Notebook on a nanobody against a bacterial DUF7660 domain-containing protein

The target is a DUF7660 domain-containing protein from Bacteria; DUF marks a domain of unknown function, and the chain shown may be only one domain of the whole protein. The site is built mostly from helices, which supply F6, V9, N10, W50, A53, S54, G57, Q73, Y76, M77 and V80, with loops adding T4, Y60, Y61, Y81 and E82. It is a largely greasy, aromatic surface with an acidic residue, E82, at one edge. Every structure and every effect on binding described here is computed, a reasonable guess and not a measurement.

Target sequence: MNPTLFELVNKVADETTFLNFLDALRKDKLANEEWANETIELFLDAAVEWGTASTNGLPYYEKPDNPWRRCAQILYMGKVYE

The binder is a nanobody, a single antibody domain that meets its target mainly through three loops, CDR1, CDR2 and CDR3. Residues are numbered sequentially along each chain as shown, not by an antibody scheme.

Starting binder sequence: QVQLVESGGGLVQAGGSLRLSCAASGRSIKTYTIGWFRQAQGKEREFVATITKGSGSTYYTNSVKGRFTISRDDATNTVYLQMNSLKPEDTAIYYCAATRTSDRGTLSYAWIYPYWGQGTQVTVSS

Predicted starting complex, target first:
């Protein structure tokens, strides 16, 4: 059973686990999973918008202290945030 | 962007029922998985129920299973939470939330839902 992208994001703690997540995100796009943001421009816009809005946390999101995990979360939201 | 507005909260006696509505606008709800979460005063927010885009599969937290039913009406762009046999422990602000993720095993986690309503208060008196 392969871990989900969400499980991998939550396991990100260092460069190695970040690169593993990034590779999983790439493979998810290649498998033609429906993405909210199908172009690199839309993906980056979503990541910036959510990343900026969540800089001080959100009511239902606690910003992690670990910068690798924070970056991985921003990239994950590049897939799903509109 | 999808906007969500909850309604239908109120005060009800234990054993009673309420039906919450989550009305969506801006985008069709067909392409979103919708979840309900609740937060009691002084407690952490908790997952209640979700209904998936596409198949419409439903999932419930154990404490509401058999008492609550989530449903969707794509024609009216609305999701409902029918709450029966209410208990004082169900007292909380109820929030609906929307996501486009296909990661089915994660739908109980609040932070994967980028869009949220403002909440509706449900108070169950003993």
């Amino acid at each position: 059973m392969n871990p989900t992208l969400f499980e991998l994001v939550n396991k990100v703690a260092d460069e190695t686990t970040f690169l593993n997540f990034l590779d999983a995100l790439r493979k998810d796009k290649l498998a033609n999973e429906e993405w909210a943001n199908e172009t690199i421009e839309l993906f980056l816009d979503a990541a910036v918008e959510w990343g900026t809005a969540s800089t001080n946390g959100l009511p239902y999101y606690e910003k992690p202290d670990n910068p690798w995990r924070r970056c991985a979360q921003i990239l994950y939201m590049g897939k799903v945030y509109e | 962007q999808v906007q969500l507005v909850e309604s239908g909260g109120g005060l009800v006696q234990a054993g009673g029922s309420l039906r919450l509505s989550c009305a969506a606008s801006g985008r069709s709800i067909k392409t979103y998985t919708i979840g309900w979460f609740r937060q009691a005063q002084g407690k952490e927010r908790e997952f209640v129920a979700t209904i998936t885009k596409g198949s419409g599969s439903t999932y419930y937290t154990n404490s509401v299973k058999g008492r609550f039913t989530i449903s969707r009406d794509d024609a009216t762009n609305t999701v409902y939470l029918q709450m029966n046999s209410l208990k004082p422990e169900d007292t909380a602000i109820y929030y609906c939330a929307a996501t486009r993720t296909s990661d089915r095993g994660t739908l109980s986690y609040a932070w994967i839902y980028p869009y949220w309503g403002q909440g509706t208060q449900v108070t169950v008196s003993s």

In the starting model, CDR3 does most of the work. The binder's W111 lies against the target's F6, V9, Y61, Q73, Y76 and M77, while T106, Y109 and I112 also reach F6. The binder's R27 and R100 form salt bridges with the target's E82, and its T101 and D103 hydrogen-bond to Y76. P114 and Y115 sit against Y81, and the framework residues R45 and W116 rest on Y60.

Round 1 makes three mutations together: K53→L in CDR2, and D103→L and G105→E in CDR3. The binder bearing K53→L, D103→L and G105→E is predicted to outperform the starting design by a large margin, and it becomes the best design so far. Before the change, K53 only grazes the target's E34, D103 hydrogen-bonds to Y76, and G105 has no steady contact. Afterwards L53 lies against E82, L103 against V80 and E105 against F6. The whole pose moves too: the R27 and R100 salt bridges with E82 disappear, while R100 gains a backbone-to-backbone hydrogen bond with E82 and T101 gains one to the backbone of V80. A likely part of the reason is that leucine suits greasy V80 better than charged aspartate does, but the three mutations are not separated.

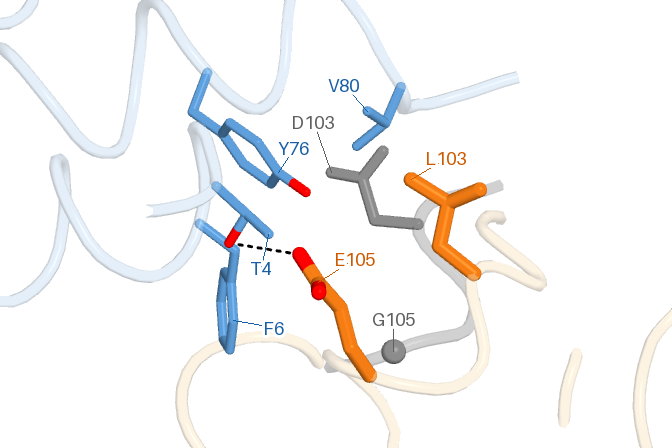
Close-up of D103→L and G105→E, with the old side chains gray, the new ones orange and the target's T4, F6, Y76 and V80 blue. Throughout, dashed lines are the polar contacts of just the one model drawn; the text follows the consensus of the predictions, so the two can differ.

Round 2 tests Y109→I, in the middle of CDR3. If this binder is edited by Y109→I, it is predicted to bind the target far less strongly, so the best design so far stays. Both the old tyrosine and the new isoleucine touch the target's F6, but the pose shifts around them. E105 leaves F6 for a salt bridge with K79, and the framework loses R45's hydrogen bond to the backbone of Y60 and Y95's contact with Y60. Isoleucine has neither the ring nor the hydroxyl of tyrosine, and that loss probably matters here.

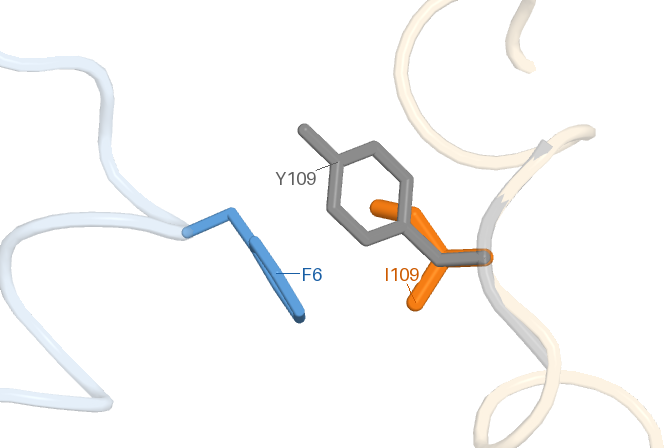
Close-up of Y109→I beside the target's F6.

Round 3 turns to P114, near the end of CDR3, with P114→Y. By the model's reckoning, the P114→Y variant is a far weaker binder than the best design so far, which is kept. In that design P114 nestles against the target's W50, A53, S54 and Y81. With tyrosine there, the model no longer settles on a trustworthy placement, so no new contacts can be read. The likely problem is size, since tyrosine is much bulkier than proline.

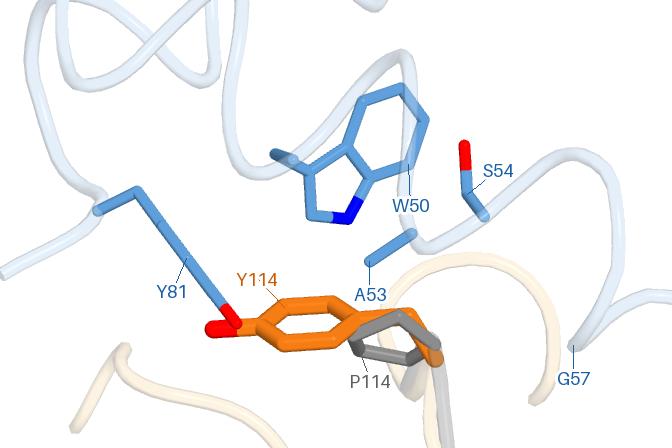
Close-up of P114→Y near the target's W50, A53, S54, G57 and Y81.

Round 4 stays at the same position with P114→L. The binder bearing P114→L is predicted to underperform the best design so far by a wide margin, and it is set aside. L114 keeps its contact with the target's Y81 and finds L58, but gives up W50, A53 and S54. The pose shifts as well, and E105 comes away from F6. A greasy side chain at 114 seems unable to hold the place that proline fills.

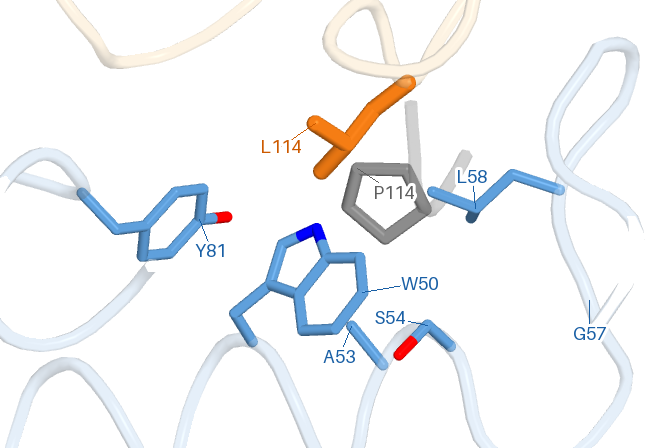
Close-up of P114→L near the target's W50, A53, S54, G57, L58 and Y81.

Round 5 makes I112→V, two residues earlier in CDR3. If this binder is edited by I112→V, it is predicted to bind the target more strongly, a plain gain, and the mutation is carried forward. I112 touches the target's F6 and M77, and its backbone hydrogen-bonds to W50. V112 keeps F6 and the backbone bond but no longer reaches M77. The contact list therefore shows a loss and does not explain the gain; perhaps the slightly smaller side chain simply fits with less crowding.

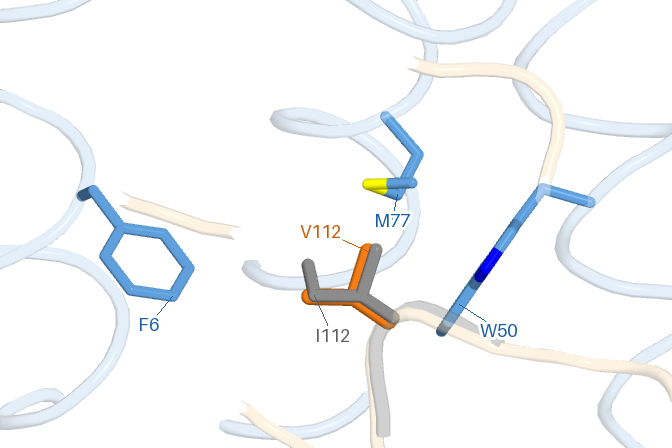
Close-up of I112→V near the target's F6, W50 and M77.

Round 6 moves to CDR1 with K30→R. By the model's reckoning, the K30→R variant is about as good a binder as the best design so far, which stays unchanged. Neither lysine nor arginine has a steady contact with the target at this position. The two also share a positive charge, so a flat result is what one would expect.

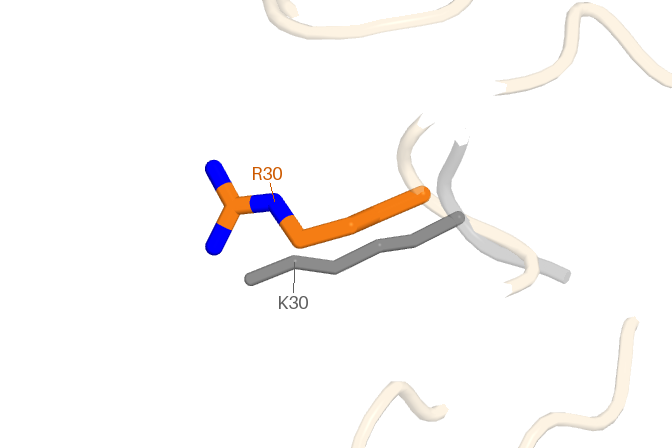
Close-up of K30→R, with no target residue close enough to be drawn.

Round 7 pairs G54→R in CDR2 with P114→D in CDR3. The binder bearing G54→R and P114→D is predicted to outperform the best design so far, plainly, and both mutations are carried forward. G54 has no steady contact with the target, whereas R54 forms a salt bridge with E82. D114 keeps all of proline's neighbors, W50, A53, S54 and Y81, and adds a hydrogen bond to Y81. Either new polar contact could help, and this round alone cannot say which one does.

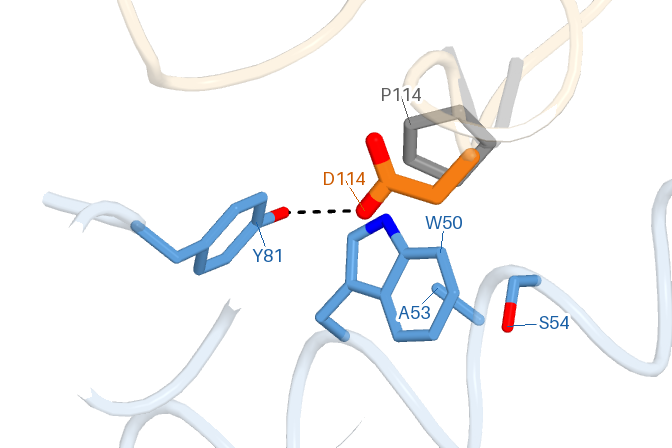
Close-up of P114→D near the target's W50, A53, S54 and Y81.

Round 8 tests T101→E in CDR3. If this binder is edited by T101→E, it is predicted to bind the target far less strongly, so the best design so far stands. T101 lies on the target's V80 and its side chain hydrogen-bonds to that residue's backbone. E101 still touches V80 and picks up a hydrogen bond to Y76 and a salt bridge with K79, but it loses the bond to V80's backbone, and E105 drops its contact with F6. The new charge pair does not appear to repay the cost of putting a larger, charged side chain beside greasy V80.

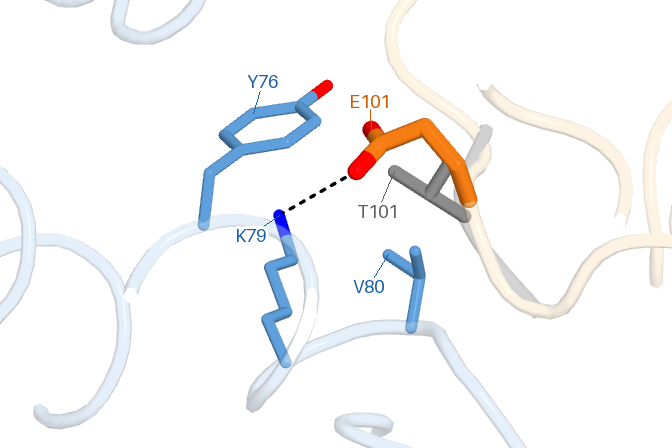
Close-up of T101→E near the target's Y76, K79 and V80.

Round 9 combines Y109→F and A110→I, neighbors in CDR3. By the model's reckoning, the variant with Y109→F and A110→I is a far weaker binder than the best design so far, which is retained. F109 still rests on the target's F6, while I110 settles on Y60, where A110 had made only a marginal contact with Y61. The pose shifts, and the hydrogen bonds from T101 to the backbone of V80 and from E105 to T4 are lost. Phenylalanine lacks tyrosine's hydroxyl and isoleucine is bulkier than alanine; either change could be the trouble, and the pair does not separate them.

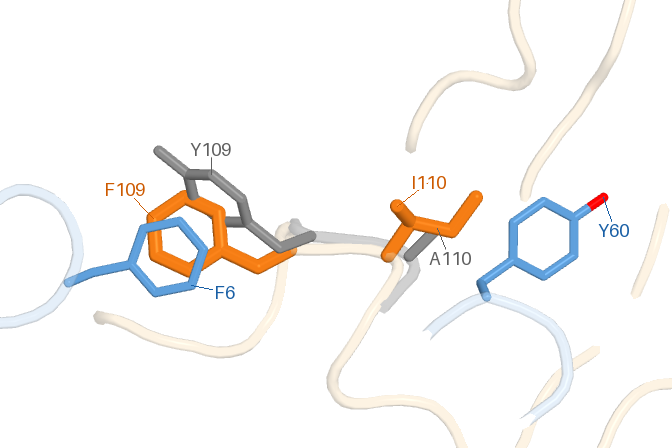
Close-up of Y109→F and A110→I near the target's F6 and Y60.

Round 10 makes R54→K in CDR2 together with R100→L and T101→S in CDR3. The binder bearing R54→K, R100→L and T101→S is predicted to underperform the best design so far by a large margin, and it is dropped. In the parent, R54 pairs with the target's E82, R100 lies against Y81 and E82 with a backbone-to-backbone bond to E82, and T101 holds V80. The variant has no placement the model trusts, so the new side chains cannot be assigned contacts. Losing the positive charge of R100 near acidic E82 may contribute, though the blame cannot be divided among the three.

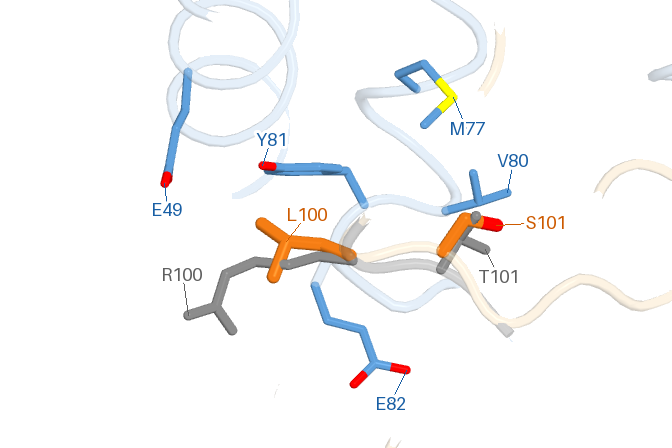
Close-up of R100→L and T101→S near the target's E49, M77, V80, Y81 and E82.

Round 11 changes three CDR3 residues: L103→H, E105→K and T106→Y. If this binder is edited by L103→H, E105→K and T106→Y, it is predicted to bind the target far less strongly, and the best design so far remains. L103 sits on the target's V80, E105 hydrogen-bonds to T4 and touches F6, and T106 touches F6 and Y76. Again the model gives no dependable pose for the variant. The set swaps a greasy residue for a polar one, reverses a charge and adds a bulky ring, and any of these could be responsible.

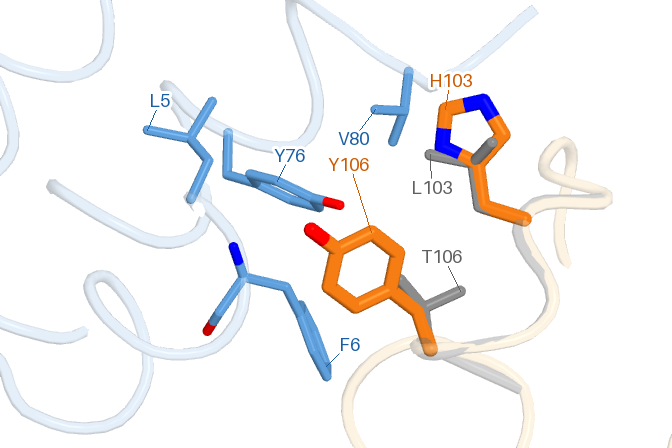
Close-up of L103→H and T106→Y near the target's L5, F6, Y76 and V80.

Round 12 combines T99→M, T106→F and W111→I, all in CDR3. By the model's reckoning, the variant with T99→M, T106→F and W111→I is a far weaker binder than the best design so far, which is kept. W111 is the broadest contact in the parent, covering the target's F6, V9, W50, Q73 and M77 and hydrogen-bonding to N10. Isoleucine is smaller and cannot make a side-chain hydrogen bond, so its loss is a natural suspect. Still, the pose is unreliable and the other two mutations came along with it.

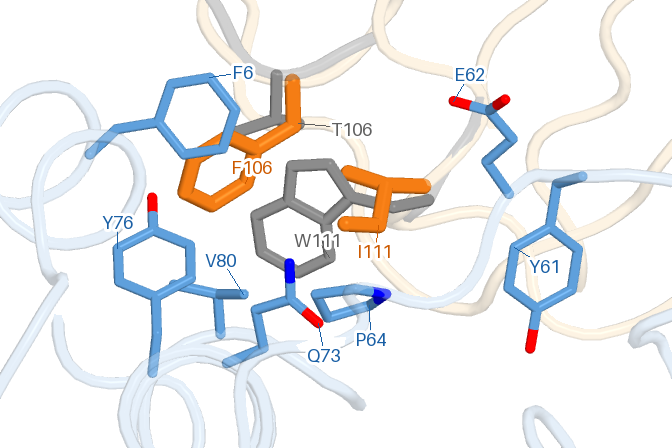
Close-up of W111→I and T106→F near the target's F6, Y61, E62, P64, Q73, Y76 and V80.

Round 13 tests T99→N alone, at the start of CDR3. The binder bearing T99→N is predicted to underperform the best design so far by a wide margin, and it is not adopted. T99 makes only marginal contact with the target's M77 and Y81, and the variant has no trustworthy pose. These contacts do not explain so large a drop.

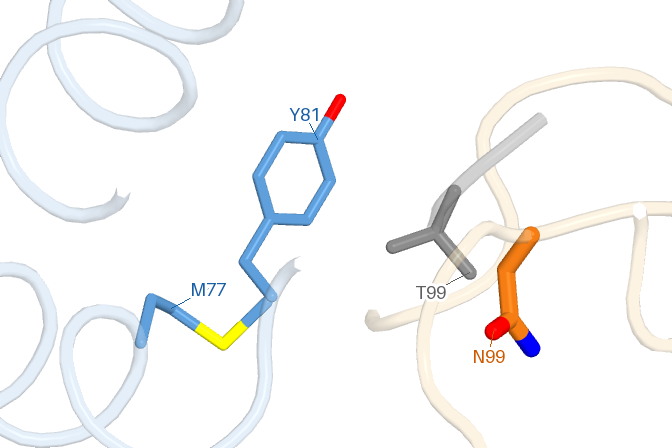
Close-up of T99→N near the target's M77 and Y81.

Round 14 tests R100→F alone. If this binder is edited by R100→F, it is predicted to bind the target far less strongly, so the best design so far is unchanged. R100 lies against the target's Y81 and E82 and shares a backbone-to-backbone hydrogen bond with E82; with phenylalanine the model finds no pose it can stand behind. Phenylalanine has no positive charge to offer acidic E82, which probably counts against it, even though the parent model shows no salt bridge from R100.

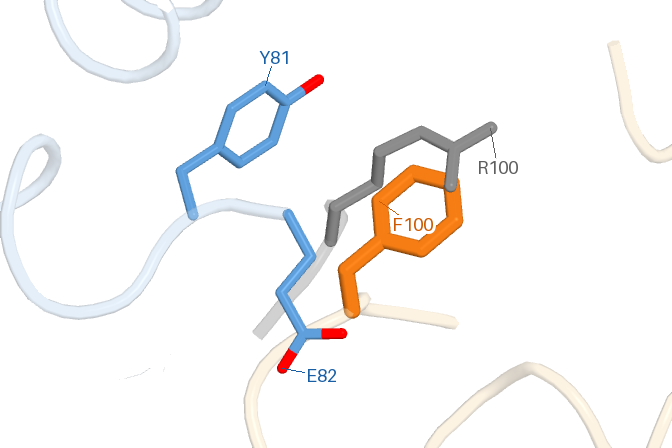
Close-up of R100→F near the target's Y81 and E82.

Round 15 returns to position 114 with D114→Q. By the model's reckoning, the D114→Q variant is a far weaker binder than the best design so far, which stays. Q114 lists the same contacts as D114: W50, A53, S54 and Y81, with the hydrogen bond to Y81 intact. The contacts therefore do not explain the fall. Glutamine is longer than aspartate and carries no charge, and one or both differences may matter.

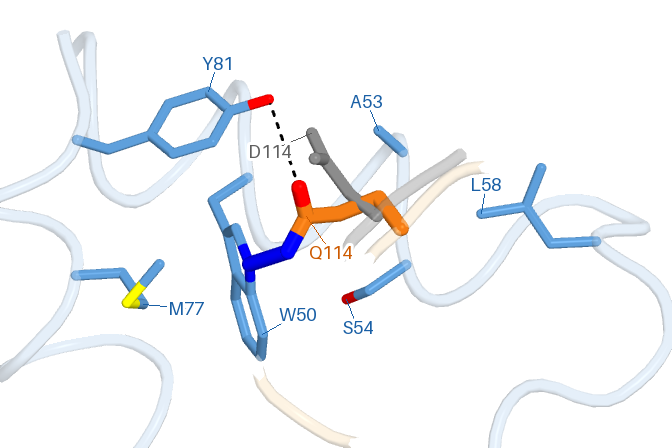
Close-up of D114→Q near the target's W50, A53, S54, L58, M77 and Y81.

Round 16 combines R54→V in CDR2 with Y109→D and Y115→P in CDR3. The binder bearing R54→V, Y109→D and Y115→P is predicted to underperform the best design so far by a large margin, and it is set aside. The parent's R54 pairs with the target's E82, Y109 rests on F6 and Y115 touches A53; the variant has no reliable pose. A charged aspartate is a poor match for the aromatic ring of F6, which may be part of the cause, but the three mutations are not separated.

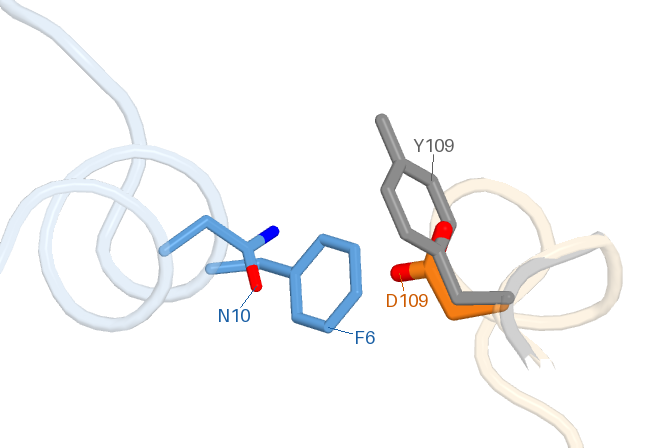
Close-up of Y109→D near the target's F6 and N10.

Round 17 makes K30→S in CDR1 and R54→G in CDR2. If this binder is edited by K30→S and R54→G, it is predicted to bind the target about as strongly, and the best design so far is left as it is. S30, like K30, has no steady contact, and G54 gives up the salt bridge with E82. That bridge therefore seems to add little, perhaps because it sits at the edge of the site. It also suggests that P114→D brought most of the gain when it arrived with G54→R.

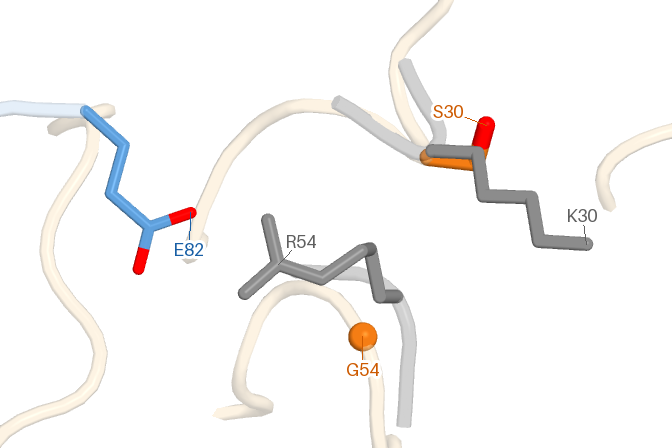
Close-up of R54→G and K30→S near the target's E82.

The best design overall is the one from round 7, carrying K53→L, G54→R, D103→L, G105→E, I112→V and P114→D. It is predicted to be far better than the starting binder, with a confidently modelled interface.

Final binder sequence: QVQLVESGGGLVQAGGSLRLSCAASGRSIKTYTIGWFRQAQGKEREFVATITLRSGSTYYTNSVKGRFTISRDDATNTVYLQMNSLKPEDTAIYYCAATRTSLRETLSYAWVYDYWGQGTQVTVSS

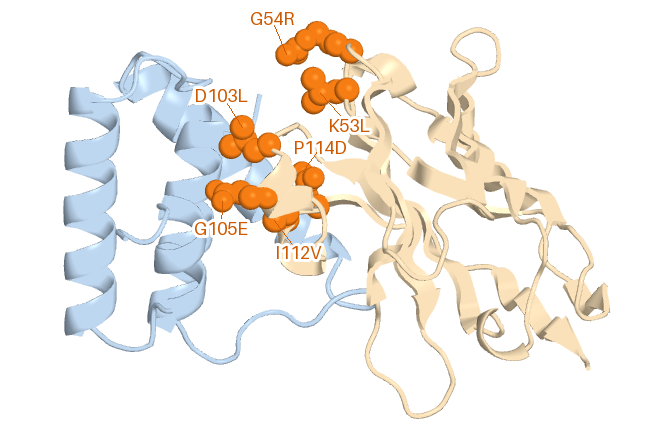
The whole final complex, with the target pale blue, the binder pale orange and the side chains that differ from the start shown as orange spheres.

What this target wants from a binder, as far as the predictions go, is a CDR3 that covers its greasy helical surface closely. Position 109 favors tyrosine against F6: isoleucine alone fares far worse, and phenylalanine and aspartate fail in combinations. Position 112 favors valine over isoleucine. Position 114 favors a short, acidic aspartate beside W50, A53, S54 and Y81; tyrosine and leucine fail in place of proline, and glutamine fails in place of aspartate. Position 101 favors compact threonine over glutamate at V80, and position 100 favors arginine over phenylalanine near Y81 and E82. T99 is worth keeping, since asparagine is strongly disfavored there for reasons the contacts do not show. A broad aromatic at 111, a small T106, and the leucines at 53 and 103 with glutamate at 105 all belong to the favored interface, but they were tested only in groups, so their separate worth is open. Positions 30 and 54 look tolerant, and a salt bridge to E82 from position 54 seems optional. The predictions advise against bulk or grease at 114 and against trading a well-fitted CDR3 contact for a new charge pair at the rim.